Redesigning a nanobody against a Sphingomonadaceae monooxygenase family protein

An arginine stood out among the largely nonpolar residues of the binding site, offering both a charged tip for hydrogen bonds and a long stem for aromatic rings to lean against. It belonged to the target, an antibiotic biosynthesis monooxygenase family protein from Sphingomonadaceae, and the binder was a nanobody of 112 residues. All structures and binding outcomes described here came from computation, and none was measured.

Target sequence: MIQELNIVHVDPKGLTEFENAFAKARELLLHCPGCLGAGLLRSIEVAGKYLVRVDWAELSDHVDRYPASAIAPQVRALLAPHIKAIDPGHFQQVAP

Starting nanobody: EVQLVESGGGLVQAGGSLRLSCVASGITISNSMMAWYRQPPGNERDWVATIILDLTSYADSVKGRFTVSRDNAKNTLYLQMNSLEPEDTATYYCWDESRFIWGQGTLVTVSS

Predicted complex (target, then binder):
């Protein structure tokens, strides 16, 4: 299992809109083969800072299967308008 | 500020080759999930290829003809397009999937 963990920064004027857009994006992602889950964490310290989590069975599910799907452009259309900056990454659990 | 700038598009005859470049600034692309998309006239953007680290993937329509690569020292993403067909005519976009950033696009026209 690979976890995609992205620190994202969203315009503080549009937080509710972003959280609603993520809820819709999550519903789409859960229909993508190889997506095992998705979640959104809001920063306690910084308004507009979030952690976006997407769980993939394998890295190829994100790199190959997802971009080939009809889901990718829909998720992009939902989320891209809200995002000002991202610090992205893929992670593999090595310890509990 | 992150920017992606494509170049290398143009007019080419069917069967020909082109190499597209995408120069990145404000990020280091060696660790980014980078992609090429294309938008044929009057259509939506279609996925072409993705690269992350040493892993590459391709849309079925371009497998064996197109190769995505990067030069980390130049912070540049490439798309080598061989055996071009008229259906490859499109505006080609560099995309940072991890950061949701598009380049401006470069037009490729393949004539018969």
């Amino acid at each position: 299992m690979i976890q995609e963990l992205n620190i994202v920064h969203v315009d503080p004027k549009g937080l509710t809109e972003f959280e609603n857009a993520f809820a819709k994006a999550r519903e789409l992602l859960l229909h993508c083969p190889g997506c095992l889950g998705a979640g959104l964490l809001r920063s306690i310290e910084v308004a507009g800072k979030y952690l976006v989590r997407v769980d993939w069975a394998e890295l190829s599910d994100h790199v190959d299967r997802y971009p080939a799907s009809a889901i990718a452009p829909q998720v992009r259309a939902l989320l891209a308008p809200h995002i000002k900056a991202i610090d992205p990454g893929h992670f593999q659990q090595v310890a509990p | 500020e992150v920017q992606l700038v494509e170049s290398g598009g143009g007019l080419v005859q069917a069967g020909g080759s082109l190499r597209l470049s995408c120069v990145a600034s404000g990020i280091t692309i060696s660790n980014s999930m980078m992609a090429w998309y294309r938008q044929p006239p009057g259509n939506e953007r279609d996925w072409v290829a993705t690269i992350i680290l040493d892993l590459t993937s391709y849309a079925d329509s371009v497998k064996g003809r197109f190769t995505v690569s990067r030069d980390n020292a130049k912070n540049t993403l490439y798309l080598q397009m061989n055996s071009l067909e008229p259906e490859d005519t499109a505006t080609y976009y560099c995309w940072d999937e991890s950061r949701f950033i598009w380049g401006q696009g470069t037009l490729v026209t393949v004539s018969s």

Numbering runs sequentially along each chain and follows no antibody scheme. At the start, the nanobody's framework residues Tyr37 and Trp102, with Trp95 of CDR3, surrounded that arginine, Arg76. CDR1 and CDR2 faced a helical stretch of the target around Val63, while CDR3 reached from the target's Leu79 to Pro88. Each design made one substitution in the running best, initially this starting nanobody.

In silico, M33Q lowered affinity for the target sharply. Met33 of CDR1 had rested against the target's His62 and Val63, whereas with glutamine the complex could not be modelled reliably. The side chains are similar in length, so the likely problem was a polar amide replacing a greasy thioether beside the valine.

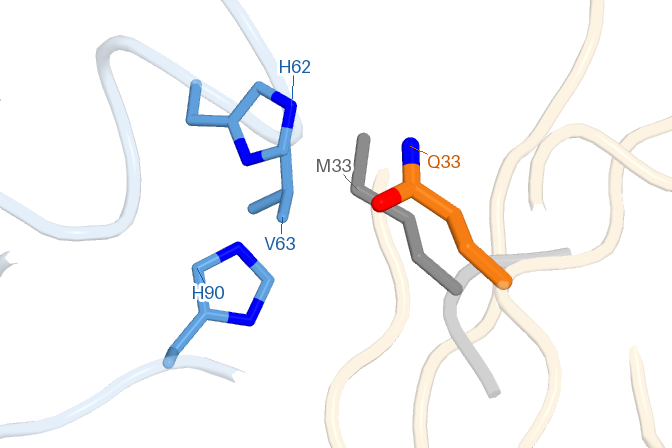
M33Q with target residues His62, Val63 and His90 in blue, the old side chain in gray and the new one in orange. Each close-up shows one of several predicted models, with close polar atoms joined by dashes; the text goes by what most predictions agree on, which may be fewer bonds.

Basically, M34L pushed predicted binding downward. Neither methionine nor leucine at this CDR1 position kept up any contact with the target, so the interface offered no explanation. The side chain here usually points into a nanobody's core, and any effect was probably indirect.

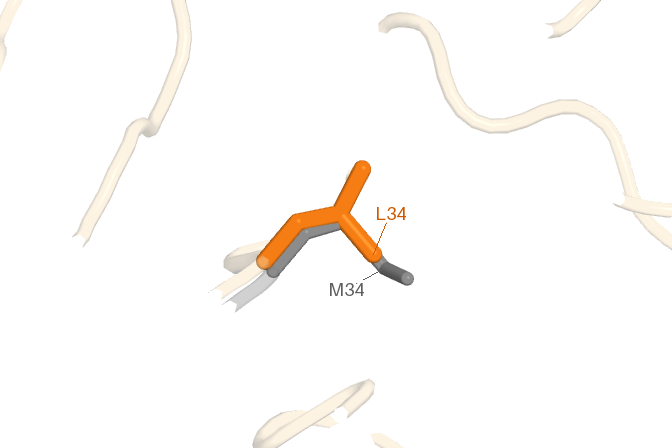
M34L, with no target residue near enough to draw.

The bottom line on T50Y was much poorer predicted binding. Thr50 of CDR2 had sat against the target's Val63, and the tyrosine variant found no dependable binding position. A space suited to a small threonine plausibly had no room for a phenol ring.

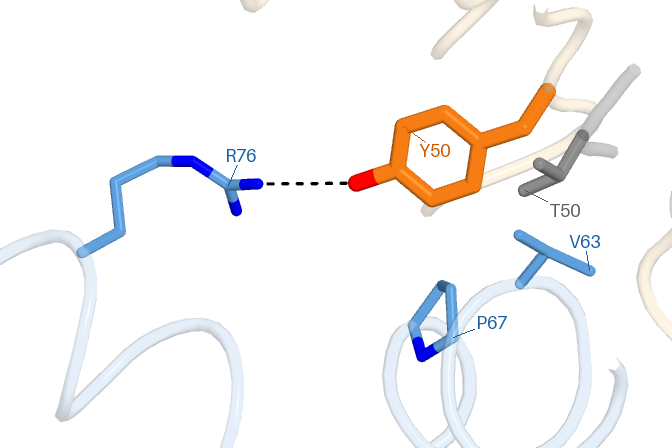
T50Y with target residues Val63, Pro67 and Arg76.

One would have expected the Y58L variant to bind more weakly than the running best. Tyr58 of CDR2 had only grazed the target's Asp64, and leucine made no lasting contact. So faint a contact was a thin explanation, and the ring may also have supported its own loop.

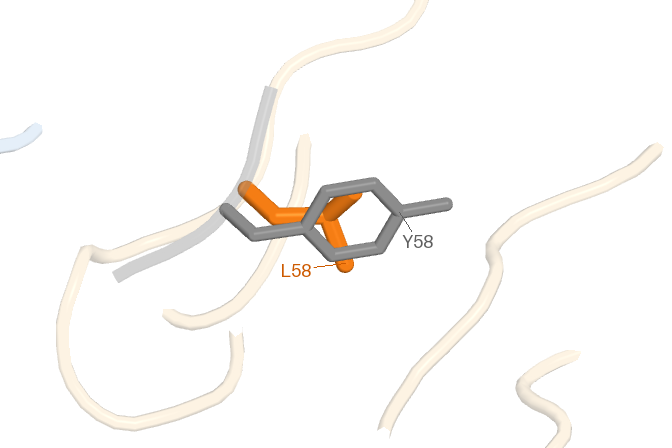
Y58L, with no target residue close enough to show.

In silico, S98W caused a large drop in affinity. Ser98 of CDR3 had lain against Pro88 in a target loop, but tryptophan left the binding arrangement uncertain. An indole can stack well on proline, yet here it was probably too bulky to fit.

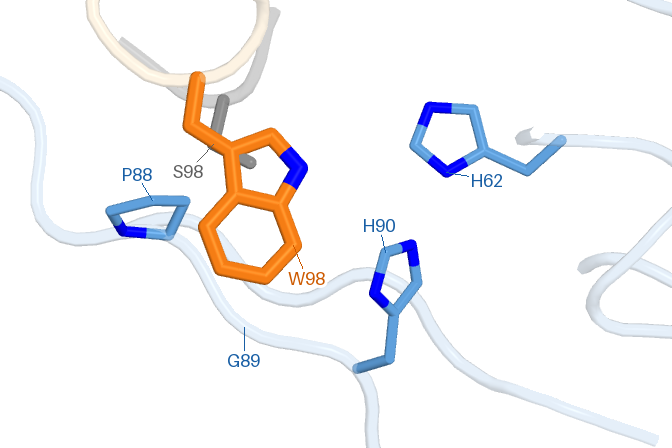
S98W with target residues His62, Pro88, Gly89 and His90.

L55H essentially pushed modelled binding down. Leu55 of CDR2 had met the target's Leu59, a pairing of two hydrocarbon side chains, and no trustworthy complex emerged with histidine. A flat, polar imidazole was presumably a poorer partner for that leucine.

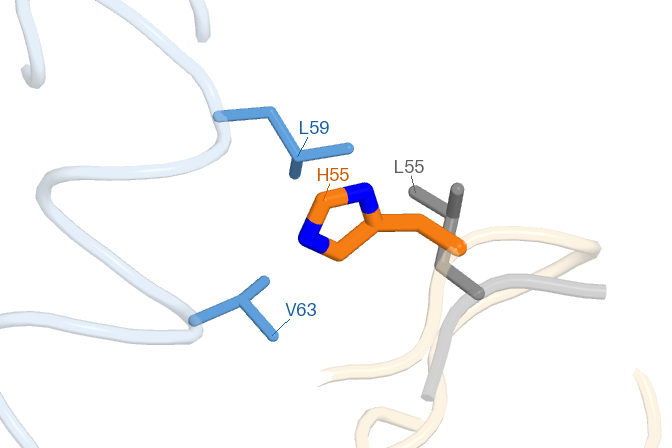
L55H with target residues Leu59 and Val63.

For F100L, the bottom line was far poorer computed binding. Phe100 of CDR3 had spread its ring across the target's Leu79, Ala80, Ile83 and Ile86, while the leucine variant could not be placed with confidence. Leucine is also hydrophobic, which suggested that this patch needed the size or flatness of a ring.

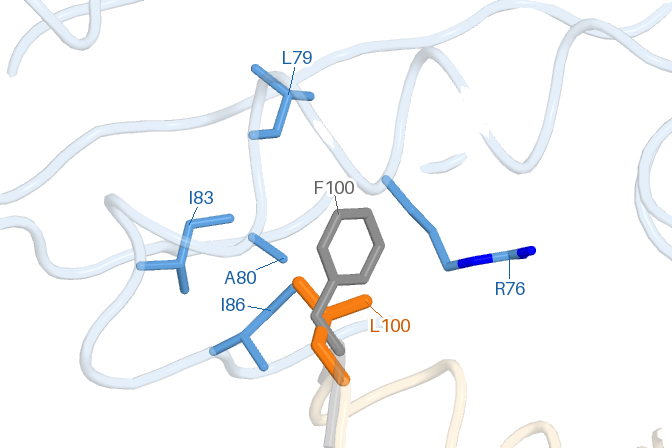
F100L with target residues Arg76, Leu79, Ala80, Ile83 and Ile86.

One would have expected the F100Y variant to bind about as tightly as the running best. Tyrosine kept phenylalanine's contacts with the target's Ala80, Ile83 and Ile86, and traded Leu79 for Arg76. This supported the idea that the ring mattered, with a hydroxyl tolerated but unrewarded. The starting nanobody remained the running best.

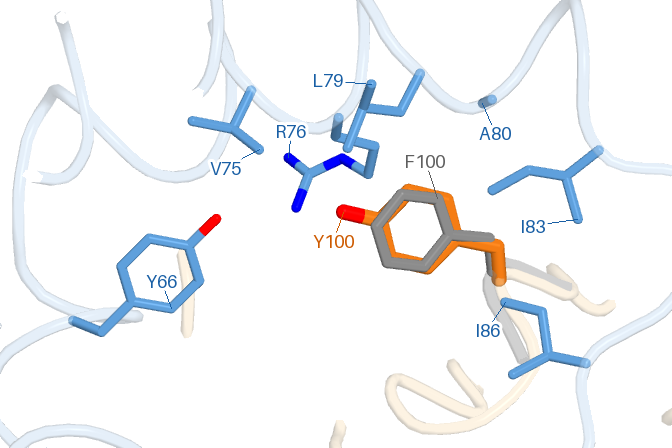
F100Y with target residues including Arg76, Leu79, Ala80, Ile83 and Ile86.

In silico, I29V raised affinity greatly. Neither isoleucine nor valine at this CDR1 position touched the target consistently. Elsewhere, the nanobody's Tyr37 lost its hydrogen bond to Arg76, and Phe100 lost contact with Leu79, so the contacts did not account for the gain. Removing a methyl group may have let CDR1 settle differently. The I29V variant became the running best.

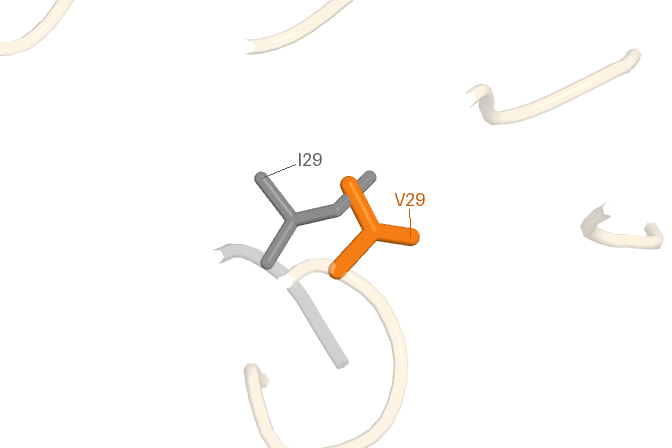
I29V, with no target residue within drawing range.

Basically, L55I sent predicted binding steeply downward. Where leucine had pressed against the target's Leu59, isoleucine merely brushed Leu59 and Val63, although the nanobody's Phe100 regained Leu79. Isoleucine branches closer to the backbone than its isomer does, which may have put its bulk in the wrong place in this version of CDR2.

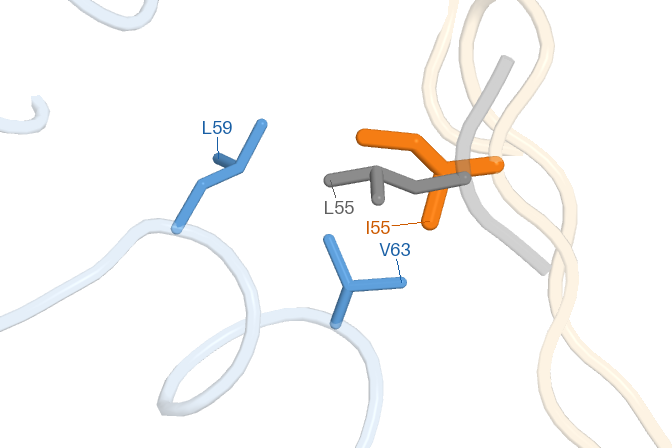
L55I with target residues Leu59 and Val63.

The verdict on L55V was much poorer modelled binding. Valine also exchanged leucine's firm hold on the target's Leu59 for glancing contacts with Leu59 and Val63, and the nanobody's Phe100 again picked up Leu79. Being shorter and branched near the backbone, valine probably lacked the reach.

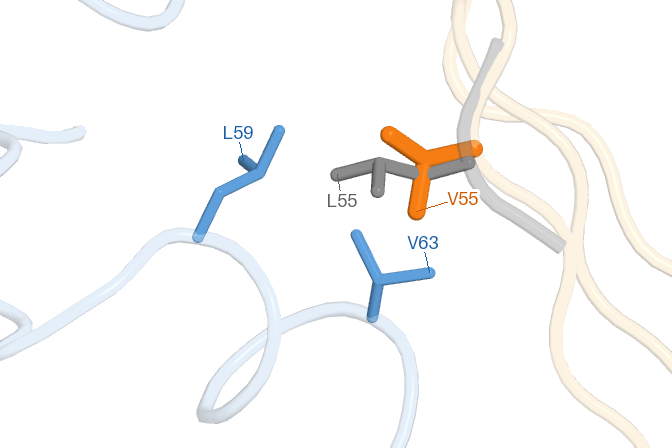
L55V with target residues Leu59 and Val63.

One would have expected the S57T variant to bind far more weakly than the running best. Ser57 of CDR2 had hydrogen-bonded to the backbone of the target's Val63 while nestling against Val63 and Asp64. With threonine, no convincing complex was obtained. The hydroxyl was still there, so the added methyl may have crowded the helix or turned that hydroxyl away.

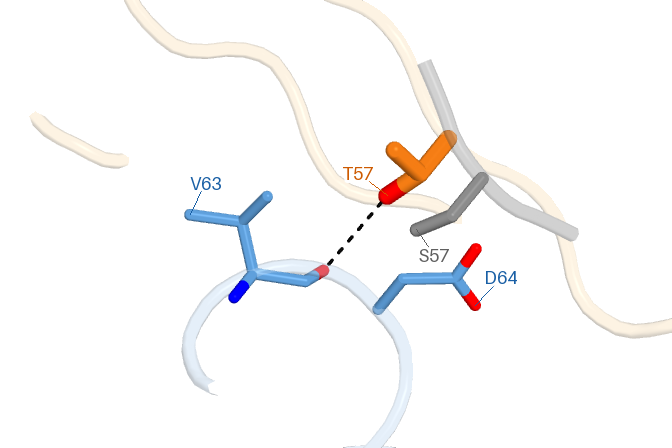
S57T with target residues Val63 and Asp64.

In silico, R99Y reduced affinity heavily. Arg99 of CDR3 had lain along the target's Pro88, and tyrosine kept that contact and added Ile86. The wider contact did not explain the loss, though arginine's charge or flexibility may have mattered. Touching more of the target was no guarantee of improvement.

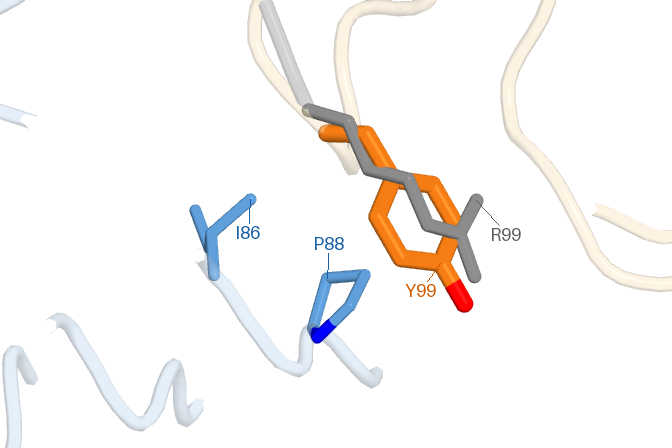
R99Y with target residues Ile86 and Pro88.

M33Q, now combined with I29V, basically drove predicted binding far downward. Methionine had still been touching the target's His62 and Val63, and glutamine again gave no reliable complex. The same result in two backgrounds strengthened the inference that this spot preferred a nonpolar side chain.

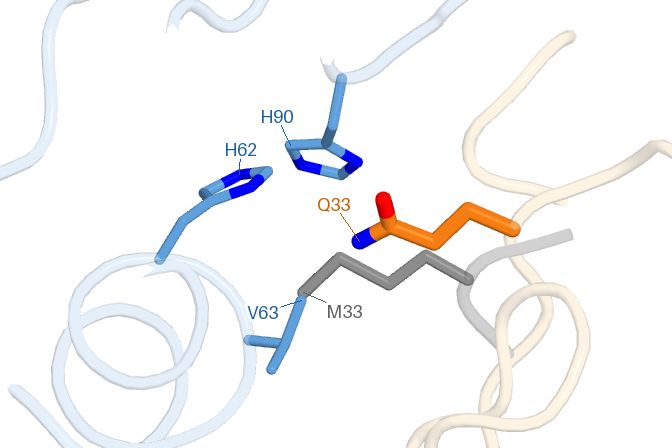
M33Q with target residues His62, Val63 and His90.

The bottom line on I52L was improved predicted binding. Ile52 of CDR2 had touched only the target's Val63, whereas leucine reached both Val63 and Leu59. Around it, the nanobody's Leu55 gained Val63, Tyr37 recovered its hydrogen bond to Arg76, and Phe100 regained Leu79, while Ser57 lost its packing against Val63. Moving the branch point outward probably helped the side chain span the two hydrophobic helix residues. I52L joined I29V in the running best.

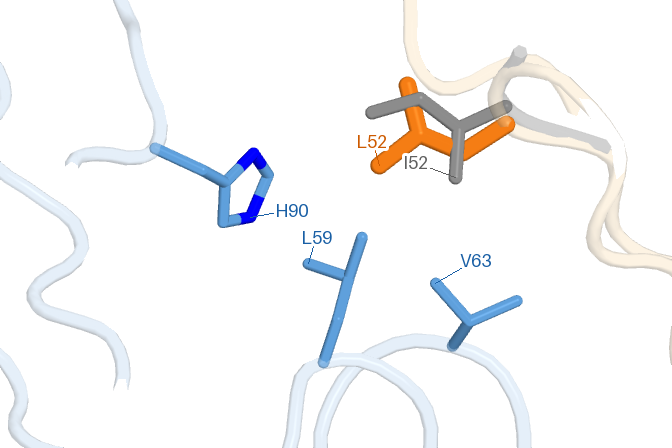
I52L with target residues Leu59, Val63 and His90.

One would have expected the S98G variant to bind more tightly than the running best. Serine had leaned on the target's Pro88, while glycine only skimmed Ile86 and Pro88, and the nanobody's Phe100 let go of Leu79. Since contact diminished, the benefit may have come from relieved crowding or from backbone angles that glycine adopts easily. Either would fit the result with tryptophan. S98G was carried forward with I29V and I52L.

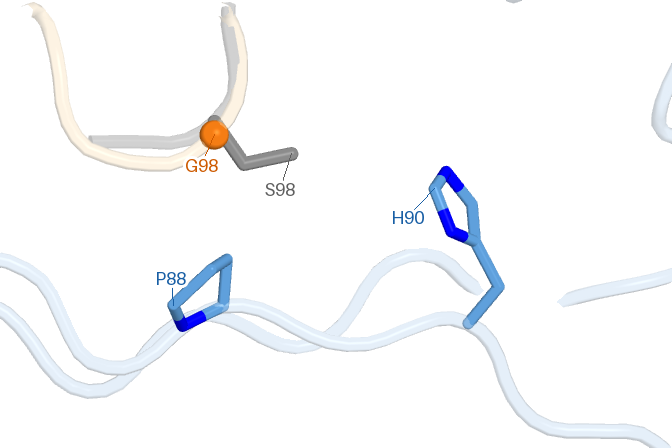
S98G with target residues Pro88 and His90.

In silico, G98P cut affinity severely. Proline sat firmly against the target's Pro88, which glycine had scarcely reached. The nanobody's Arg99 gained Ile86, while Phe100 lost Ile86 and gained Leu79. Proline adds bulk and restricts the backbone, so it may have bent CDR3 and displaced the phenylalanine ring.

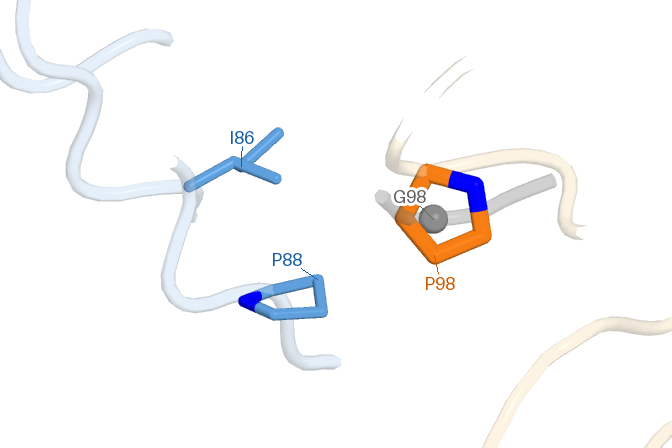
G98P with target residues Ile86 and Pro88.

Basically, M34L on top of the three retained substitutions moved predicted binding neither up nor down. As before, neither side chain held a contact with the target. The earlier penalty therefore appeared to depend on the rest of the nanobody. With nothing gained, Met34 stayed.

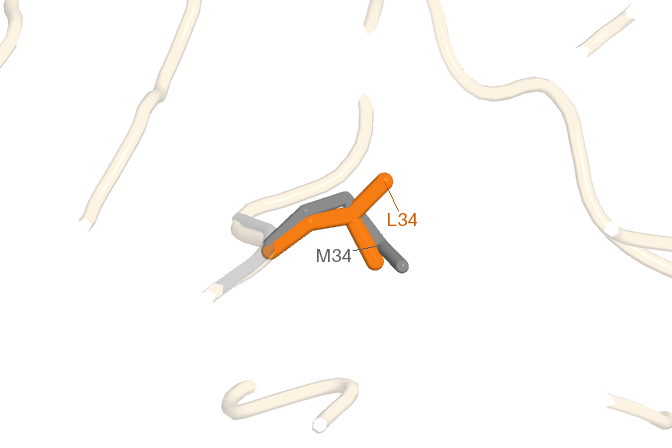
M34L, with no target residue near enough to appear.

The bottom line on L55I, now alongside Leu52 and Gly98, was modelled binding about unchanged. Isoleucine matched leucine's contacts with the target's Leu59 and Val63, which it had only brushed before. Nearby Leu52 may have made the patch more forgiving, although Gly98 had also arrived in the meantime and the two effects were not separated. Leu55 was kept.

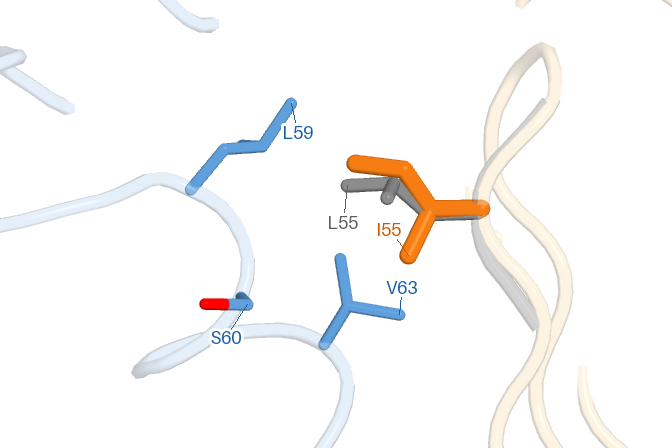
L55I with target residues Leu59, Ser60 and Val63.

The best design overall carried I29V, I52L and S98G. It was predicted to bind far better than the starting nanobody, and its interface was modelled with confidence.

Final nanobody: EVQLVESGGGLVQAGGSLRLSCVASGITVSNSMMAWYRQPPGNERDWVATILLDLTSYADSVKGRFTVSRDNAKNTLYLQMNSLEPEDTATYYCWDEGRFIWGQGTLVTVSS

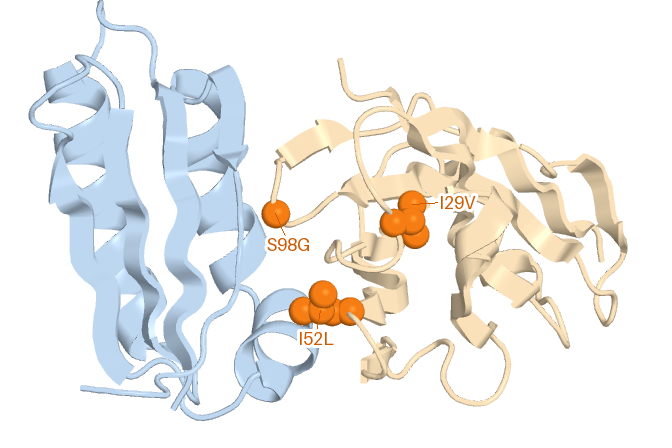
The whole final complex, with the target in pale blue, the nanobody in pale orange and the side chains that differ from the start as orange spheres.

For this target, the predictions favored close nonpolar cover of its Leu59, His62 and Val63, supplied by the nanobody's Met33, a small Thr50, and leucines at 52 and 55. Isoleucine served at 55 only once Leu52 and Gly98 were present. Serine was preferred at nanobody position 57, where it bonded to the backbone of Val63. The target's patch of Ala80, Ile83 and Ile86 called for an aromatic ring at 100, either phenylalanine or tyrosine, and beside its Pro88 the preferred residues were Gly98 and Arg99. The nanobody's Tyr37, Trp95 and Trp102 held Arg76, and Trp47 covered Pro67 and Ala68, though these were never varied.

The predictions disfavored polar replacements at nanobody positions 33 and 55, added bulk at 50, 57 and 98, tyrosine at 99, and loss of the ring at 58 or 100. What they rewarded were small changes of size and shape, including valine at 29, which had no steady contact with the target at all.